Mutating an antibody Fv against a 2Fe-2S domain protein

The target was a 2Fe-2S iron-sulfur cluster binding domain-containing protein from a Saprospiraceae bacterium.

Target sequence: MTKLIANLDGERIELDMPDNEKILYALLDEGYDPPFSCQAGSCSTCMAKLVDGKVSMDECYALTDEEVDAGYILTCQSRPLTDTVEVDYNV

Starting heavy chain (HC) and light chain (LC), each numbered sequentially: VH: QVQLVQSGAEVKKPGASVKVSCKVSGYTFTGLYIHWVRQAPGKGLEWMGGFNPISGRAIYAQKFQGRVTMTEDTSTDTAYMELSSLRSEDTAVYYCATERLVYRPGSPIDPWGRGTLVTVSS VL: QSALTQPPSASGSPGQSVTISCTGTSSDVRYFEYLSWYQQHPGKAPKLMIYEVSKRASGVPDRFSGSKSGNTASLTVSGLQAEDEADYYCSSRGSGGDDTVFGTGTKVTVL

The predicted pose of the binder on its target:
Amino acid sequence: MTKLIANLDGERIELDMPDNEKILYALLDEGYDPPFSCQAGSCSTCMAKLVDGKVSMDECYALTDEEVDAGYILTCQSRPLTDTVEVDYNV
Amino acid sequence: QVQLVQSGAEVKKPGASVKVSCKVSGYTFTGLYIHWVRQAPGKGLEWMGGFNPISGRAIYAQKFQGRVTMTEDTSTDTAYMELSSLRSEDTAVYYCATERLVYRPGSPIDPWGRGTLVTVSS
Amino acid sequence: QSALTQPPSASGSPGQSVTISCTGTSSDVRYFEYLSWYQQHPGKAPKLMIYEVSKRASGVPDRFSGSKSGNTASLTVSGLQAEDEADYYCSSRGSGGDDTVFGTGTKVTVL
């Protein structure tokens, strides 16, 4: 299990998620309403900024190299690589 | 191309401290987790710890807890590892190496610095 | 600190193949899909050869290949050449994901 911390619409959400799950789906499975659209990496609707931890993205077509280098991620494509991950949707 | 330039070789006496630097260029410094790995003569690679530039947190291997400090200076894109209370068994080559914080699958620890030889002798 | 177990040495003649194993425990499989192999010549830094078990790093010839079965990863060097004589280390993420576990190392000798 990975500890997920998400800052969404002024709310700090803390939950345990499966290690092999994408961040977007972990939030949806717990009844939260994060933004999304394509779920394929071709739009930036599910974008958040990594604040702590490491992630691996399957696809990131909607992000420039500069955005990825600055820590922006597509949560529909992102799996945790550390015991704790924190993301911020307010960016 | 990410490039890592480490400080030069040092000779220290037991009980002293050493601070090794690792200057990074060719990539956004704050997107890189910096690992420190050492290798004693004729021995294998030993992970010492790492530093996450976004959170500002260092993680140290249990063996080195209390003797090692890892810091960074984002104004010069330089990482530092300081090891105190040196003993003869701390004689080793000390490497810095990078890992991207956000990556497409398969972004490993790459590249590595050329290493800094630290010799501890009485 | 956990280690991945490798044989201490392996050897082959030019043109032959050698295979190096890297064995973790079943409790360490969490990050085994991110296993890497490094080559190290004397006096040099480790060089990335294989990542994600089987993907070759840029510039690495296709005679280097990686695979896994269960808790064991393997590096195979086919068509051995003199420059392949080096130490080889596997590496994987530690259980927390921020830490790194290195294999015990294998010295490859080309006869």
């Amino acid at each position: 299990m990975t500890k997920l911390i998400a800052n969404l619409d002024g709310e700090r959400i803390e939950l345990d998620m499966p290690d092999n799950e994408k961040i977007l789906y972990a939030l949806l499975d717990e009844g939260y309403d994060p933004p999304f659209s394509c779920q394929a990496g071709s739009c930036s609707t599910c974008m958040a900024k990594l604040v702590d931890g490491k992630v691996s993205m399957d696809e990131c077509y909607a992000l420039t190299d500069e955005e990825v280098d600055a820590g922006y991620i597509l949560t529909c494509q992102s799996r945790p690589l550390t015991d704790t991950v924190e993301v911020d949707y307010n960016v | 191309q990410v490039q890592l330039v480490q400080s030069g070789a040092e000779v220290k006496k037991p009980g002293a401290s050493v601070k090794v630097s690792c200057k990074v260029s060719g990539y956004t410094f704050t997107g890189l987790y910096i690992h420190w790995v050492r290798q004693a003569p004729g021995k294998g690679l030993e992970w010492m710890g790492g530093f996450n530039p976004i959170s500002g947190r260092a993680i140290y291997a249990q063996k080195f807890q209390g003797r090692v400090t890892m810091t960074e200076d984002t104004s010069t894109d330089t990482a530092y590892m300081e090891l105190s209370s040196l003993r003869s068994e701390d004689t080793a080559v000390y490497y810095c190496a990078t890992e991207r914080l956000v990556y497409r699958p398969g972004s490993p620890i790459d590249p590595w610095g050329r290493g800094t030889l630290v010799t501890v002798s009485s | 600190q956990s280690a991945l177990t490798q044989p201490p040495s392996a050897s082959g003649s030019p043109g032959q193949s050698v295979t190096i194993s890297c064995t973790g425990t079943s409790s360490d499989v969490r990050y085994f899909e991110y296993l890497s192999w490094y080559q190290q010549h004397p006096g040099k830094a480790p060089k990335l050869m294989i990542y994600e078990v089987s993907k070759r790093a840029s510039g690495v010839p296709d005679r280097f290949s990686g695979s896994k079965s269960g808790n064991t990863a393997s590096l195979t060097v086919s068509g051995l050449q003199a420059e392949d004589e080096a130490d080889y280390y596997c590496s994987s993420r530690g259980s927390g994901g921020d830490d790194t576990v290195f294999g015990t190392g294998t010295k490859v000798t080309v006869l």

All structures and mutation effects were predicted by computation, not measured.

With HC E99G and LC D98H in place, the first candidate was predicted to fall far below the starting design, which remained the template, or best design so far. Both acidic residues had formed salt bridges with target K54, and losing them was the likely cost. The mutant could not be placed reliably.

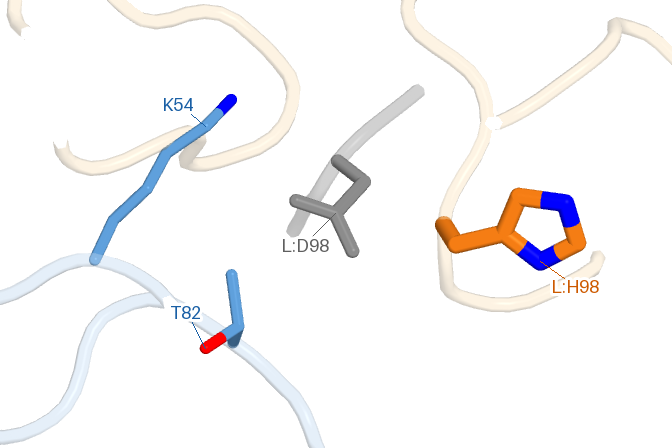
LC D98H overlaid on the template's pose, with the old side chain gray, the new orange, and target K54 and T82 blue. The close-ups each come from a single predicted structure, whose polar contacts are dashed; the text counts only contacts that most of the models share.

What HC E99Q and V102Q with LC Y31L and G96Y produced was much weaker predicted binding, with no dependable pose. HC E99Q removed a charge facing target K54, while V102Q put a polar amide where valine had nestled among target V55, V68, G71 and I73. Either could have hurt, as could replacing LC Y31 beside target L81.

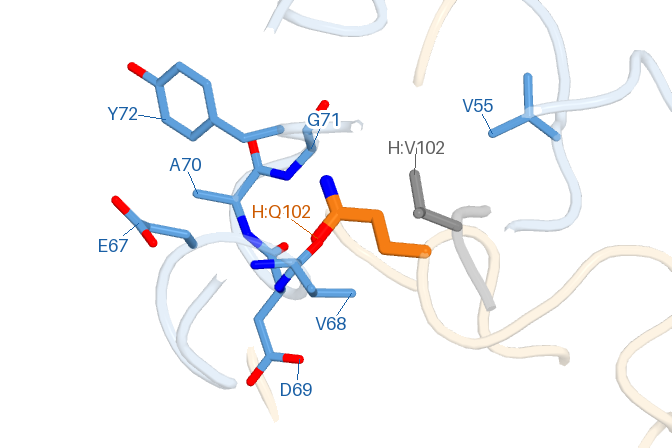
HC V102Q overlaid on the template's pose near target V55, V68 and G71.

In models of the complex, the HC G31N, H35Y, N52D and E99D variant bound far less favorably than the template. Its geometry was uncertain. Aspartate kept the charge at HC 99 but may have been too short to reach target K54, or the bulkier HC Y35 may have crowded that site.

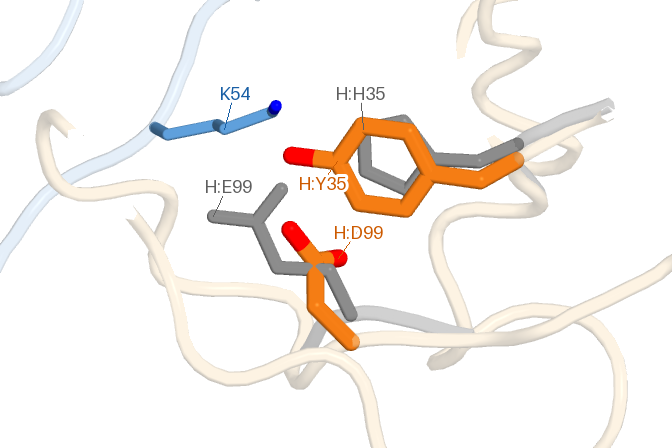
HC E99D and H35Y overlaid on the template's pose beside target K54.

With HC Y27H and LC R30E, the binder was predicted to underperform the template. The tyrosine had hydrogen-bonded to target D69, and the arginine had paired with target D19 and D83. No trustworthy pose emerged, but glutamate would be expected to repel those aspartates.

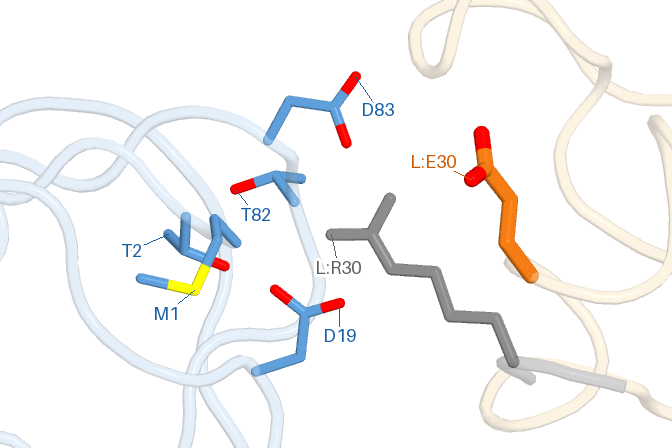
LC R30E near target T2, D19 and D83.

HC Y27H, G31R and S55N with LC Y34T produced much weaker computed binding and an unsettled pose. HC G31 and S55 had only grazed the target, so the plainer losses were the tyrosines at HC 27 against target D69 and LC 34 against target L81, though neither was tested alone.

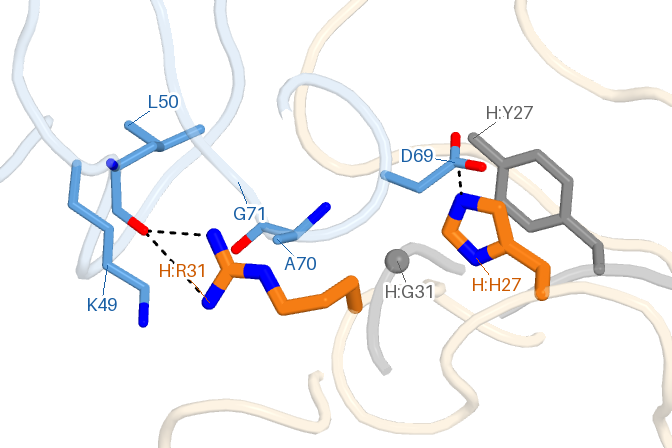
HC G31R and Y27H near target K49, D69 and A70.

When modelled, the candidate carrying HC Y27F, R57F and L101I with LC G96S bound less favorably than the template. Its contacts were unclear, but phenylalanine could supply neither the hydroxyl of HC Y27 near target D69 nor the salt bridge from HC R57 to target D52.

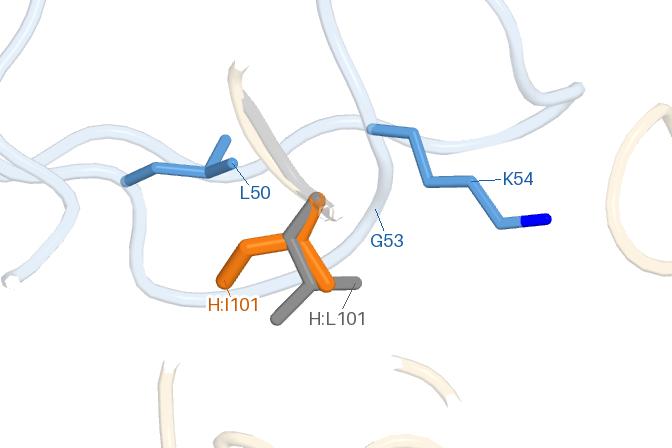
HC L101I near target L50, G53 and K54.

With HC R100P and LC R93Y in place, the binder was predicted to outperform the template by a wide margin, and both mutations were carried forward. LC R93 had rested on target L81 with its positive charge close to target K54. Tyrosine kept the packing and presumably relieved the repulsion, while LC Y31 and Y34 gained hydrogen bonds to target D19 and S56, respectively. HC 100 made no lasting contact before or after, but proline may have helped shape its loop.

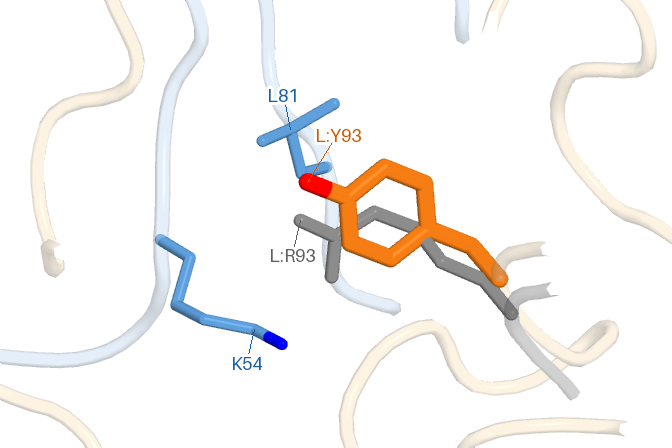
LC R93Y beside target K54 and L81.

What HC Y103I and LC R30S produced was far weaker predicted binding than the new template's, without a reliable pose. Serine could not replace the arginine's salt bridges to target D19 and D83, and isoleucine may have disturbed the backbone pairing of HC 103 with target V55 and M57.

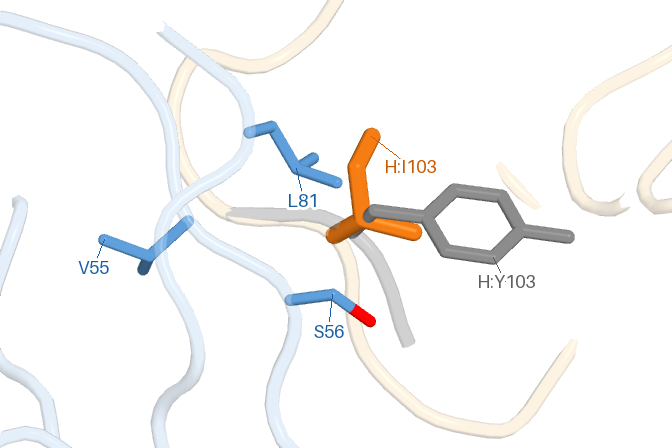
HC Y103I near target V55, S56 and L81.

In the modelled complex, HC G31S and Y103H with LC Y31R and G96A made binding less favorable. HC H103 preserved the backbone pairing, while HC S31 and LC A96 added contacts. LC R31 kept its hydrogen bonds but lost tyrosine's packing against target D19 and L81, which may have outweighed those gains.

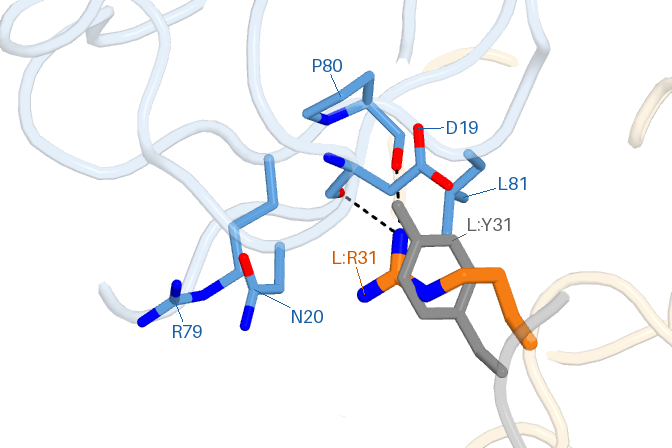
LC Y31R near target D19, P80 and L81.

With HC L101A and P105R, the candidate was predicted to fall far short of the template. Alanine retained the backbone hydrogen bond to target V55, but arginine found no stable partner where proline had brushed target S56, M57 and D58. LC R30 also lost its salt bridge to target D83, suggesting a wider shift in fit.

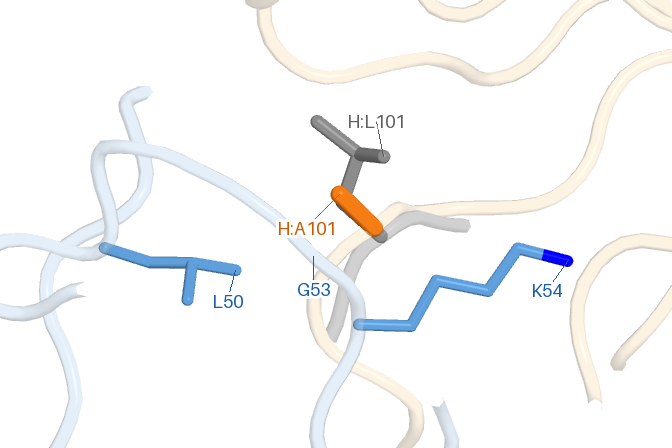
HC L101A near target L50, G53 and K54.

Pairing HC P105R with LC D98E produced much weaker modelled binding. The arginine again went unpartnered. LC E98 still lay against target T82, but the longer side chain brought its negative charge near target D52, a probable repulsion.

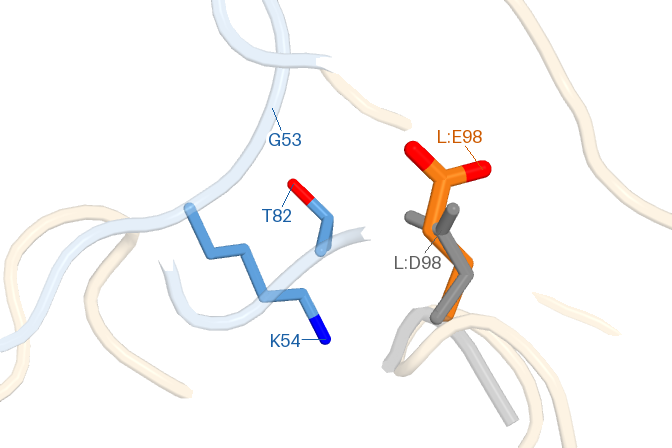
LC D98E near target G53, K54 and T82.

In the computed complex, the variant with HC Y27F and L101M plus LC Y34F and G96L bound far less favorably than the template. HC M101 added packing against target L50, but removing the tyrosine hydroxyls erased hydrogen bonds from HC 27 to target D69 and from LC 34 to target S56 and R79. Rings alone may not have sufficed there.

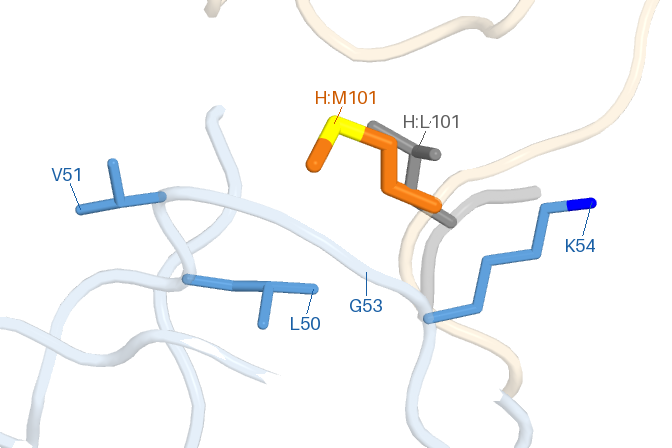
HC L101M near target L50, V51 and K54.

With LC Y93L, S95N, G96T and D98K in place, the binder was predicted to trail the template badly. LC K98 gained a salt bridge to target D52 and LC T96 engaged target D83, yet LC L93 scarcely reached target L81. The lost aromatic packing, along with LC Y31's lost contacts with target D19, may have mattered more.

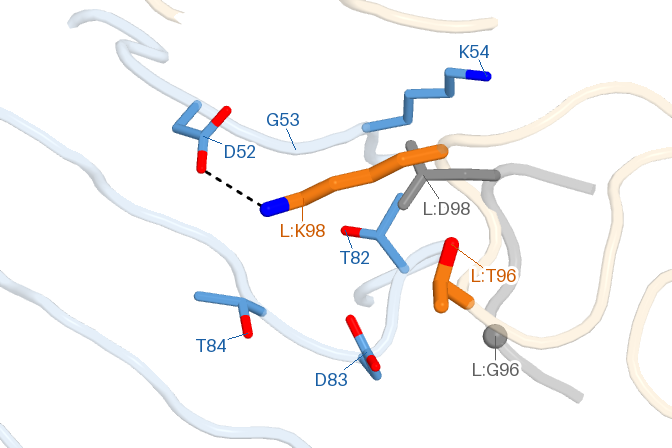
LC D98K and G96T near target D52, T82 and D83.

What HC Y27R and G31S produced was much weaker predicted binding. Arginine traded the tyrosine's hydrogen bond to target D69 for a salt bridge, and serine settled against the same aspartate. These contacts looked favorable and did not explain the decline.

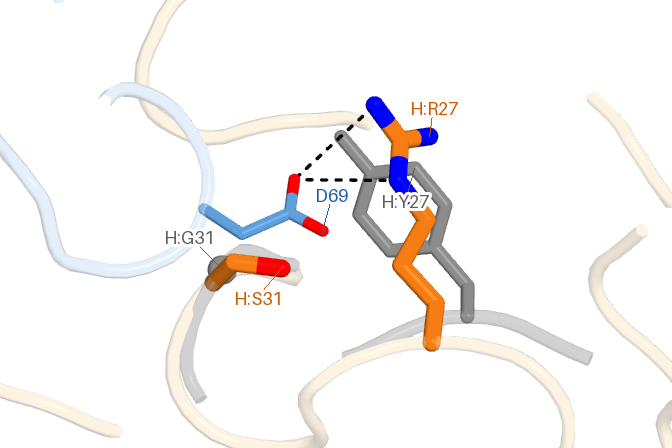
HC Y27R and G31S beside target D69.

In models of the complex, the HC T28S, I54G, P105R and D110L variant bound about as favorably as the template, which was retained. This time HC R105 formed a salt bridge with target D58 and a backbone hydrogen bond with target M57, although it sat near the like charge of target R79. HC 110 had no steady contact with the target as either residue. The smaller HC G54 and S28 gave up packing against target V51 and D69, respectively, perhaps cancelling the gain.

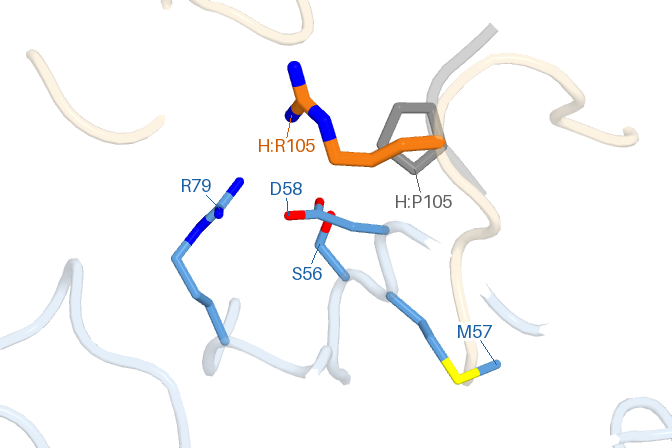
HC P105R near target M57, D58 and R79.

With HC I54N, L101A, P105R and D110L, the binder was predicted to outperform the template, and all four mutations were carried forward. Unlike glycine, HC N54 stayed against target V51 and also reached target D52, which gained a hydrogen bond from HC N52 while losing its links to HC S55 and R57. HC A101 kept the backbone bond to target V55, and HC R105 again engaged target M57 and D58. That arginine found its partners only in candidates that also carried HC D110L, so removing the aspartate may have freed it to face the target, though no candidate isolated this effect.

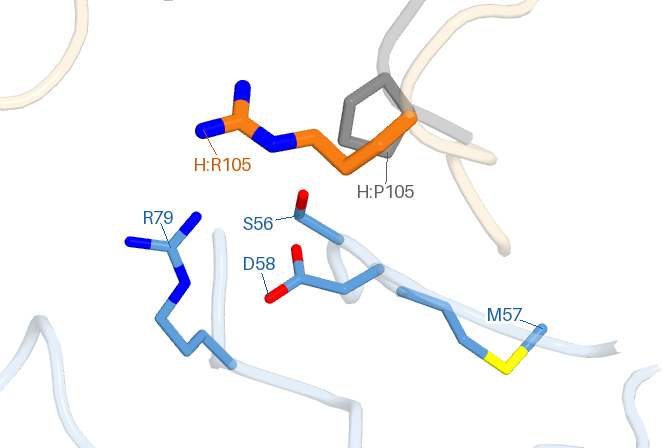
HC P105R alongside target S56, M57, D58 and R79.

HC R104L with LC G96Y left predicted binding essentially unaltered, and neither mutation was kept. Leucine gave up a salt bridge to target D65 but lay against target M57 as well as V68. LC Y96 kept the backbone hydrogen bond to target D83 and added packing there. The gains and losses apparently balanced.

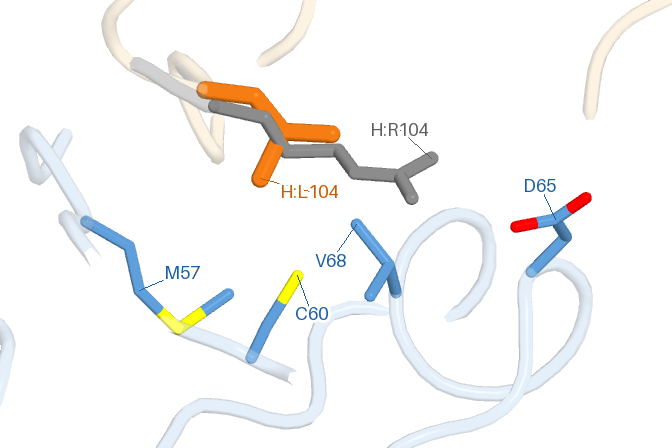
HC R104L near target M57, D65 and V68.

The best design overall carried HC I54N, R100P, L101A, P105R and D110L with LC R93Y, and was predicted to bind far better than the starting design.

Final sequences: VH: QVQLVQSGAEVKKPGASVKVSCKVSGYTFTGLYIHWVRQAPGKGLEWMGGFNPNSGRAIYAQKFQGRVTMTEDTSTDTAYMELSSLRSEDTAVYYCATEPAVYRRGSPILPWGRGTLVTVSS VL: QSALTQPPSASGSPGQSVTISCTGTSSDVRYFEYLSWYQQHPGKAPKLMIYEVSKRASGVPDRFSGSKSGNTASLTVSGLQAEDEADYYCSSYGSGGDDTVFGTGTKVTVL

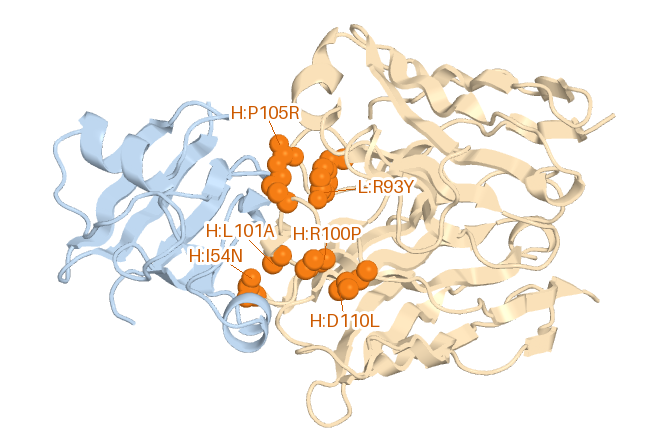
The final complex, with the target pale blue, the binder pale orange, and side chains that differ from the start as orange spheres.

The predictions favored a binder whose third HC loop paired its backbone with target V55 and M57. Within that loop they favored glutamate at HC 99 for target K54, a compact hydrophobic residue at HC 102 among target V55, V68 and I73, and arginine at HC 105 for target D58, the last only alongside leucine at HC 110. Around it they favored tyrosines at LC 31, 34 and 93 against target L81, arginine at LC 30 for target D19 and D83, tyrosine at HC 27 for target D69, and a side chain at HC 54 able to reach target V51. HC 104 and LC 96 appeared more tolerant.

Because mutations always came in groups, these preferences were inferences. The models generally disfavored stripping the interface tyrosines of their rings or hydroxyls, altering HC E99, and placing like charges beside target K54, D52, D19 or D83. A new salt bridge was not by itself enough to improve predicted binding.